# Point mutations in a minibinder against papillomavirus E6

A tryptophan near the amino terminus of papillomavirus protein E6 marked the site covered by an 80-residue minibinder. The site also included a largely hydrophobic helical face and strands bearing several arginines.

Target sequence: MARPRPMLGKLCMWCHEPLTNLDALNFLECNLSMVWRNGTPYGACKACVEFQCFLEVYLHSEGDYRPREVAQEVGRSLCDVRVRCWSCSKPLTKNEKQEIELLGKPLTKVRHKEWRALCYNCGLPRHDREWLPVIEGDCSI

Starting design: MSENREMPKWLKEVMEEAEKEGMTPEEFNQYLVKGVRASGLDFVLNPEDQNVSEEEFNRRFDAIYEFHQDQKERLKKVRQ

In silico complex, binder last:
């Protein structure tokens, strides 16, 4: 990629720090949306997103459900349901949802009748993950 | 897999610092809930949720920022 990321240098809506190159990549990869205030675009840095994802599940979980229970409640195959990771917010791929179904891994229901599960990368042991230091305590908040 | 749901050590430390300042566990939980309820997470994940009045949007935006500044200050106290 020879071009600067479109989100590079924009402020995080939570901590108001400029997005780093990694933050800009994460913003795009997680399919996040800009927030506009008085003509100023804001993004979200990776650390703040991960912090907010944790708090959402910790405080507002409405329980864990087996994949079949989720499909039954929504009336669709799990592969047709939007599921985001509760650790990093990445939308789960079709393959990740298929693995969840095969292994019977739990999904967490949160507000707005939305579903969260653990993506493959965040399910790895901590030292095998790409984003270990952010999770362990240097949250920019 | 469920092990990844444990409260992070830094959040536990912030909770203990708040308790030393006189905040009860129930008050701390309400403090966190307030931050999440004001949360822009829904704005960032679901852009259709940004369809609120300008007044309500600005109120939430300011509350989000204030909450995160307070959390940042508490972390500084714990790590000094």
């Amino acid at each position: 990629m020879a071009r600067p990321r479109p989100m590079l240098g924009k402020l995080c809506m939570w901590c108001h720090e400029p997005l780093t190159n990694l933050d800009a990549l994460n913003f795009l990869e997680c399919n996040l949306s800009m927030v506009w205030r008085n003509g100023t675009p804001y993004g979200a840095c990776k650390a703040c997103v991960e912090f907010q994802c944790f708090l959402e599940v910790y405080l507002h979980s409405e329980g864990d459900y087996r994949p079949r229970e989720v499909a039954q409640e929504v009336g669709r195959s799990l592969c047709d349901v939007r599921v985001r990771c509760w650790s990093c917010s990445k939308p789960l791929t079709k393959n990740e949802k298929q693995e969840i179904e095969l292994l019977g891994k739990p999904l967490t229901k949160v507000r707005h009748k939305e579903w969260r599960a653990l993506c493959y990368n965040c399910g790895l042991p901590r030292h095998d993950r790409e984003w270990l230091p952010v999770i362990e305590g240097d949250c920019s908040i | 897999m469920s092990e990844n749901r444990e409260m992070p050590k830094w959040l536990k430390e912030v909770m203990e610092e708040a308790e030393k300042e006189g905040m009860t566990p129930e008050e701390f939980n309400q403090y966190l809930v307030k931050g999440v309820r004001a949360s822009g997470l829904d704005f960032v994940l679901n852009p259709e949720d940004q369809n609120v009045s300008e007044e309500e949007f600005n109120r939430r935006f300011d509350a989000i920022y204030e909450f995160h500044q307070d959390q940042k200050e508490r972390l500084k106290k714990v790590r000094q």

That tryptophan was target W14, and the helical face ran from target F51 to H60. Each variant added one mutation to the working design, the best sequence up to that point, and was compared with it. All structures and binding outcomes were computational estimates, and none was measured.

## K72→S

For K72→S, predicted binding to the target was steady. Binder K72, in helix 4, had formed a salt bridge with target E17, whereas serine made no stable contact. The ion pair apparently contributed little, as is common when water competes for both charges. Lysine was retained.

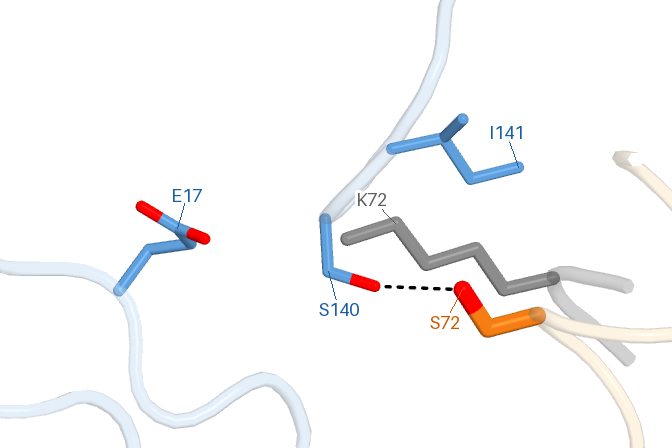
K72→S is shown with target E17, S140 and I141, with the old side chain in gray, the new one in orange and target residues in blue. Throughout, dashed lines are the polar contacts of just the one model drawn; the text counts only contacts that most of the models share.

## I64→S

The I64→S variant was expected to bind more strongly than the working design, and replaced it. Binder I64, in helix 4, had rested against target W14, while serine only grazed M13 and W14. Elsewhere, binder W10 gained target I135 and binder L41 gained target C53, although binder M7 and L11 left target F54. Removing a branched side chain may have let the binder settle differently, but the local contacts did not explain the gain.

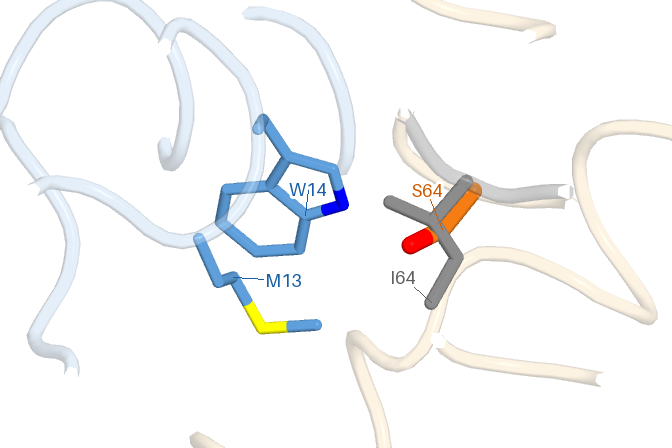
I64→S is shown with target M13 and W14.

## F61→T

F61→T was scored as a loss in predicted binding and was set aside. The ring of binder F61, in helix 4, had lain among target M13, V35, R37 and Y42. Threonine offered only a hydrogen bond to target R37, which probably could not replace the broad nonpolar surface of the ring.

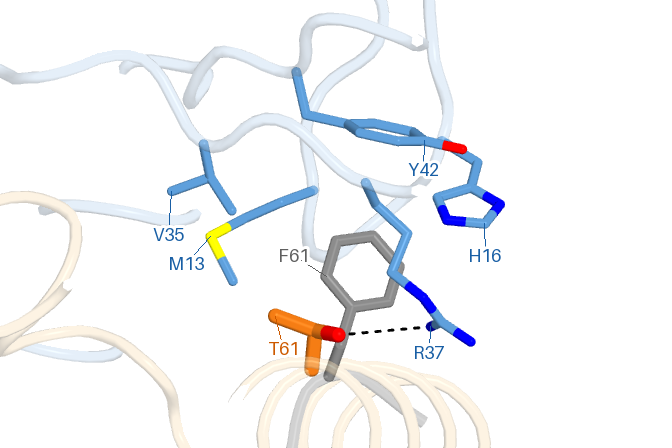
F61→T is shown with target M13, H16, V35, R37 and Y42.

## L32→A

Following L32→A, the target was predicted to be bound about as well as by the working design, which stayed unchanged. Both leucine and alanine at this helix 2 position touched target L59, suggesting that the longer side chain was dispensable. Binder V36 lost its own contact with L59, while binder K72 and L75 reached target I141.

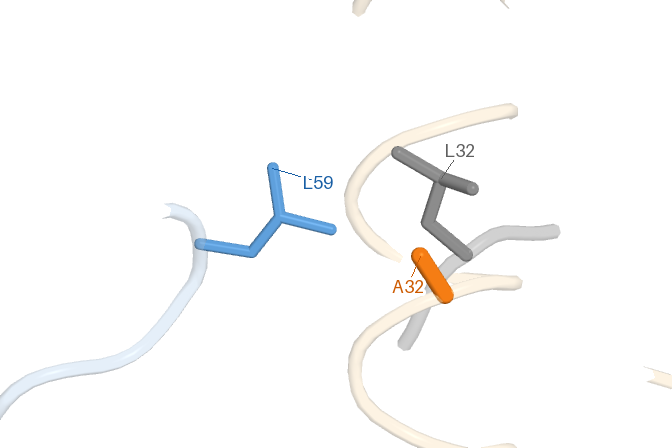
Binder L32→A is shown with target L59.

## F61→L

With F61→L, modelled binding went down sharply, and phenylalanine was kept. Leucine still met target M13 and R37 but missed V35 and Y42. Binder F57 also lost target W36, and binder D42 approached the like charge of target E56. Together with the threonine result, this suggested that the position needed the reach and flat shape of an aromatic ring, beyond simple hydrophobicity.

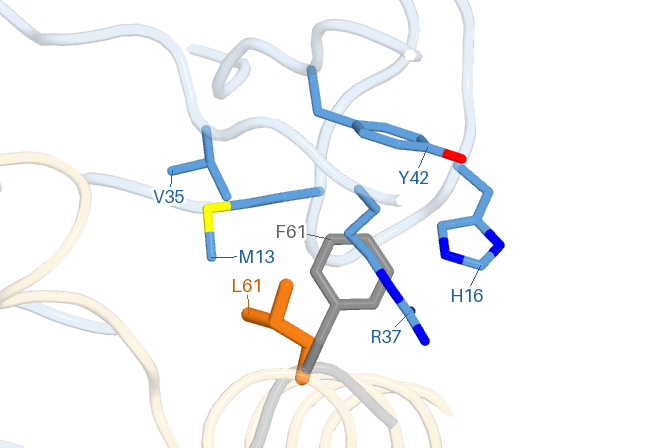
F61→L is shown with target M13, H16, V35, R37 and Y42.

## Q50→E

For Q50→E, computed binding was lower, and the mutation was dropped. Binder Q50, in a loop, had hydrogen-bonded to the backbone of target M34, whereas glutamate merely brushed target R111. The two side chains are similar in size, but a carboxylate cannot donate a hydrogen bond as an amide can, which plausibly accounted for the loss.

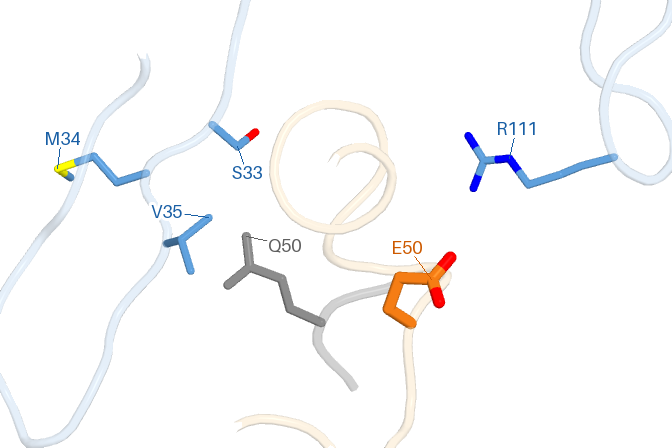
Q50→E is shown with target S33, M34, V35 and R111.

## L45→D

The L45→D variant was expected to bind more weakly than the working design and was not adopted. Binder L45, in helix 3, had leaned on target R84. Aspartate kept that contact and formed salt bridges with target R82 and R84, but it also sat near the negative charge of target E114, which lost its hydrogen bond from binder N46. Repulsion and the cost of stripping water from a carboxylate may have outweighed the new ion pairs.

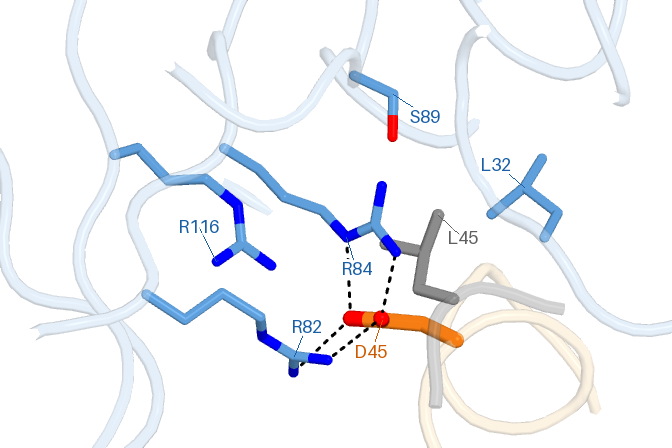
L45→D is shown with target L32, R82, R84, S89 and R116.

## D62→Y

The computed verdict on D62→Y was a loss, so aspartate stayed. Binder D62, in helix 4, had formed a salt bridge with target R37. Tyrosine lay against that arginine and hydrogen-bonded to it, while neighbouring binder F61 lost target V35. A bulky neutral partner seemed to suit the arginine less well than a compact opposite charge.

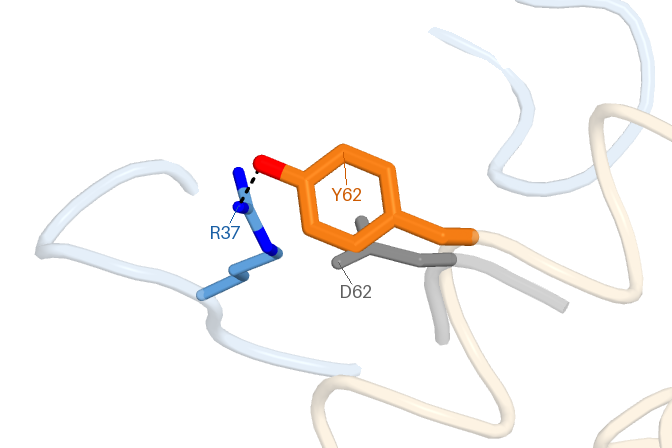
D62→Y is shown with target R37.

## F67→H

After F67→H, the target was bound in the model about as well as before, and the mutation was not carried forward. Binder F67, in helix 4, had touched target L55, while the more polar histidine found no lasting partner. That hydrophobic contact therefore appeared to be peripheral.

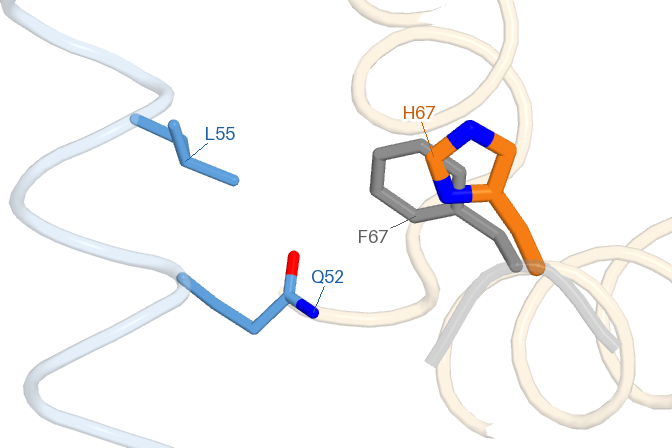
F67→H is shown with target Q52 and L55.

## D62→P

With D62→P, predicted binding fell steeply, and the variant was discarded. Proline removed the charge that had paired with target R37, and the binder could no longer be placed reliably on the target. As with tyrosine, the missing salt bridge probably mattered. Proline also lacks the backbone amide hydrogen that a helix uses, so it may have distorted helix 4 immediately beside binder F61.

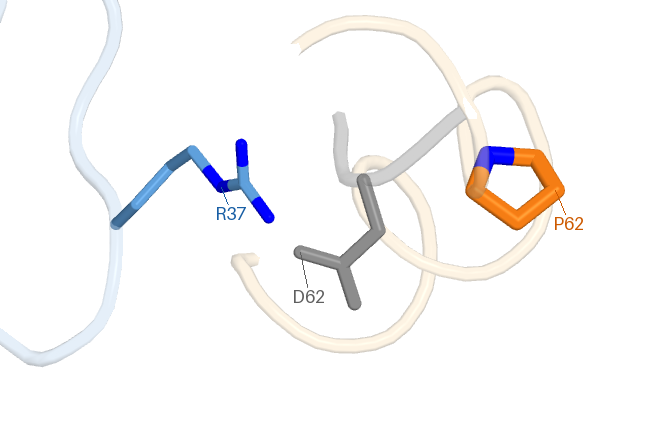
D62→P is shown with target R37.

## S39→L

For S39→L, predicted binding was higher, and the mutation joined I64→S in the working design. Binder S39, in the loop between helices 2 and 3, had made a backbone hydrogen bond to target W14. Leucine preserved it and added side-chain packing against target M13 and W14. Covering these nonpolar residues was a likely source of the gain, although other contacts shifted too: binder M7 and L11 returned to target F54, and binder L41 left W14.

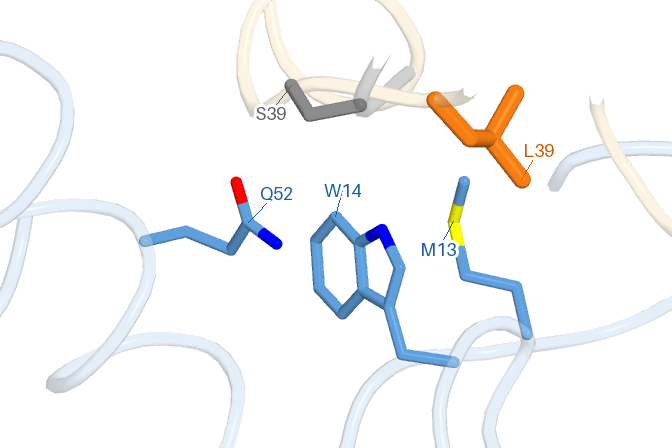
S39→L is shown with target M13, W14 and Q52.

## R37→D

The binder R37→D variant was expected to show stronger binding and became the working design. The binder's arginine, in helix 2, had made no persistent contact with the target. Aspartate formed a hydrogen bond with target H60 and a salt bridge with target R111. Reversing the charge presumably matched this position to a basic patch, and no nearby like charge emerged as it had with L45→D.

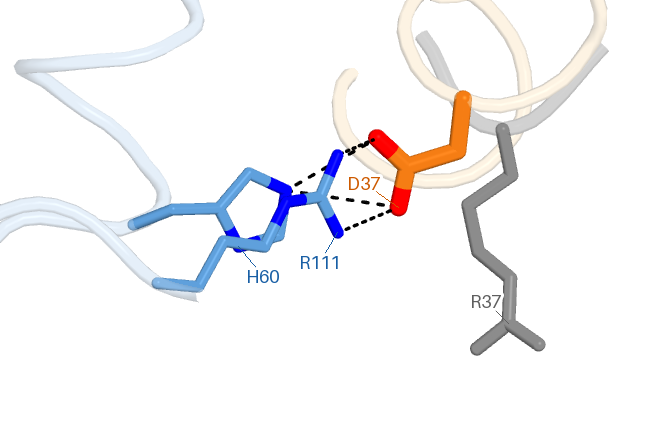
Binder R37→D is shown with target H60 and R111.

## E3→Q

E3→Q was scored as neutral for predicted binding and was not kept. Binder E3, in the amino-terminal loop, had no regular partner. Glutamine lay against target W86 and P106 and made a backbone hydrogen bond to target D64. These contacts brought no clear benefit, perhaps because ordering a flexible terminus carried its own cost.

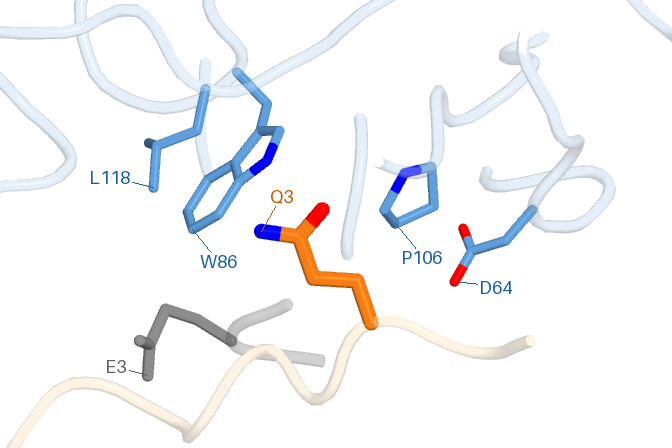
E3→Q is shown with target D64, W86, P106 and L118, with the old binder laid onto the new pose.

## L39→Y

Following L39→Y, the target was predicted to be bound far less well than by the working design, so leucine remained. Tyrosine preserved the contacts with target M13 and W14, including the backbone hydrogen bond, and extended to target V35. However, binder V36 lost its backbone hydrogen bond to target Q52, binder W10 and L11 lost target F54 and L55 respectively, and binder D42 neared the like charge of target E56. The larger ring may have displaced the binder from a space that leucine filled and serine had left partly empty.

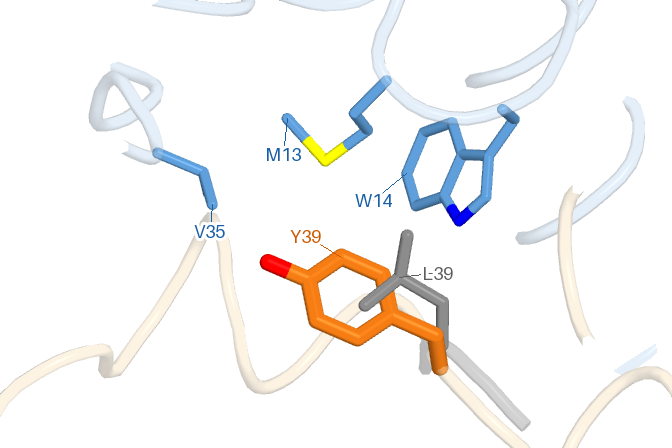
L39→Y is shown with target M13, W14 and V35.

## F67→L

With F67→L, modelled binding stayed about level, and the working design was unchanged. Binder F67 by then rested on target F51, whereas leucine made no consistent contact. Helix 1 shifted its contacts, with binder L11 gaining target F51 and F54 as binder W10 lost target F54 and L55. As with histidine, the phenyl ring appeared to be optional.

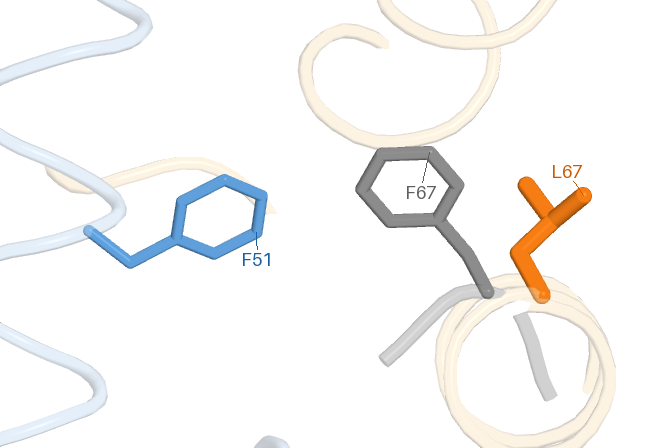
F67→L is shown with target F51.

## M7→Y

For M7→Y, computed binding was steady, and methionine was retained. Binder M7, in the loop before helix 1, had lain against target Y58. Tyrosine did the same and added a hydrogen bond to it, which may simply have replaced bonds to water.

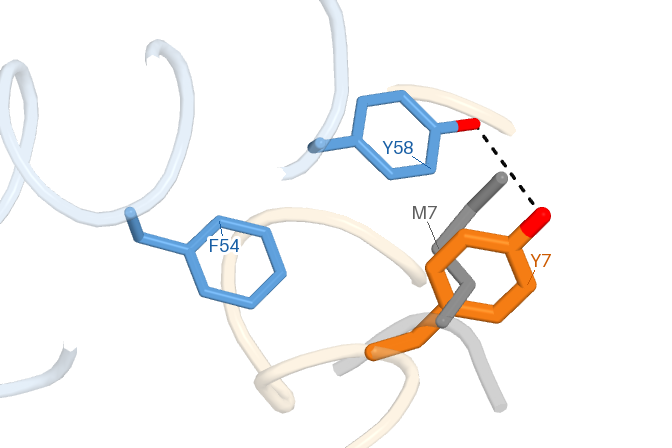
M7→Y is shown with target F54 and Y58.

## N58→D

The N58→D variant was expected to bind on par with the working design and was not adopted. Binder N58, in helix 4, had touched and hydrogen-bonded to target R37, and aspartate formed a salt bridge instead. Because binder D62 already paired with that arginine, another negative charge probably had little to add.

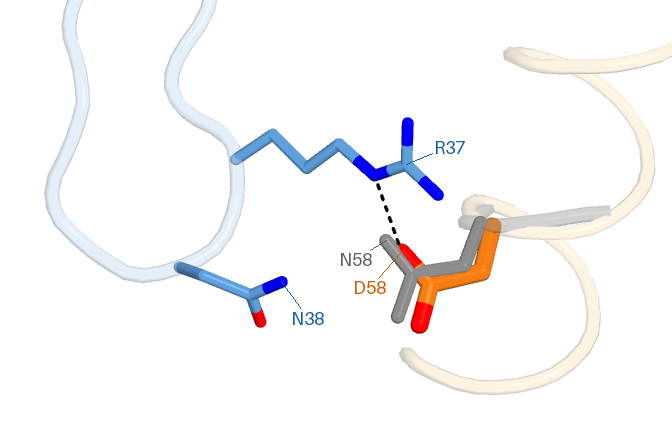
N58→D is shown with target R37 and N38.

## R37→D/S39→L/I64→S

The best design overall carried R37→D/S39→L/I64→S. Its predicted binding was far better than that of the starting design, and its interface was modelled with confidence.

Final design: MSENREMPKWLKEVMEEAEKEGMTPEEFNQYLVKGVDALGLDFVLNPEDQNVSEEEFNRRFDASYEFHQDQKERLKKVRQ

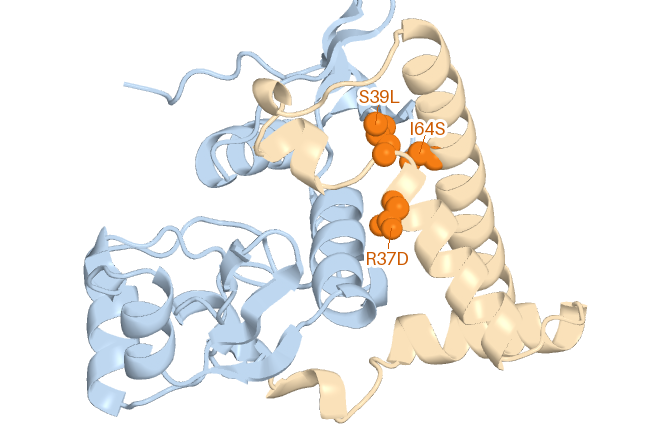
The final complex is shown with the target in pale blue, the binder in pale orange and the side chains that differ from the start as orange spheres.

## What the predictions favored

The predictions favored closely fitted side chains around target M13 and W14. Leucine at binder position 39 outranked both serine and tyrosine, and a small serine at position 64 outranked isoleucine. Position 61 called for phenylalanine, which in the final model lay against target M13, H16, R37 and Y42.

Acidic residues were favored at particular basic sites, with binder D62 facing target R37 and binder D37 facing target H60 and R111. Leucine was preferred at binder position 45, where the target mixed positive and negative charges. Glutamine was preferred to glutamate at position 50, although its hydrogen bond was absent from the final model. Binder W10, L11, V36 and H68 covered the target's helical face but were never varied, while positions 3, 7, 32, 58, 67 and 72 tolerated the substitutions tried.

The predictions argued most strongly against leucine at binder position 61, proline at 62 and tyrosine at 39, and also against threonine at 61, tyrosine at 62 and acids at 45 or 50. Added contacts alone were a poor guide, and the favored side chains appeared to be those that suited the local shape and charge.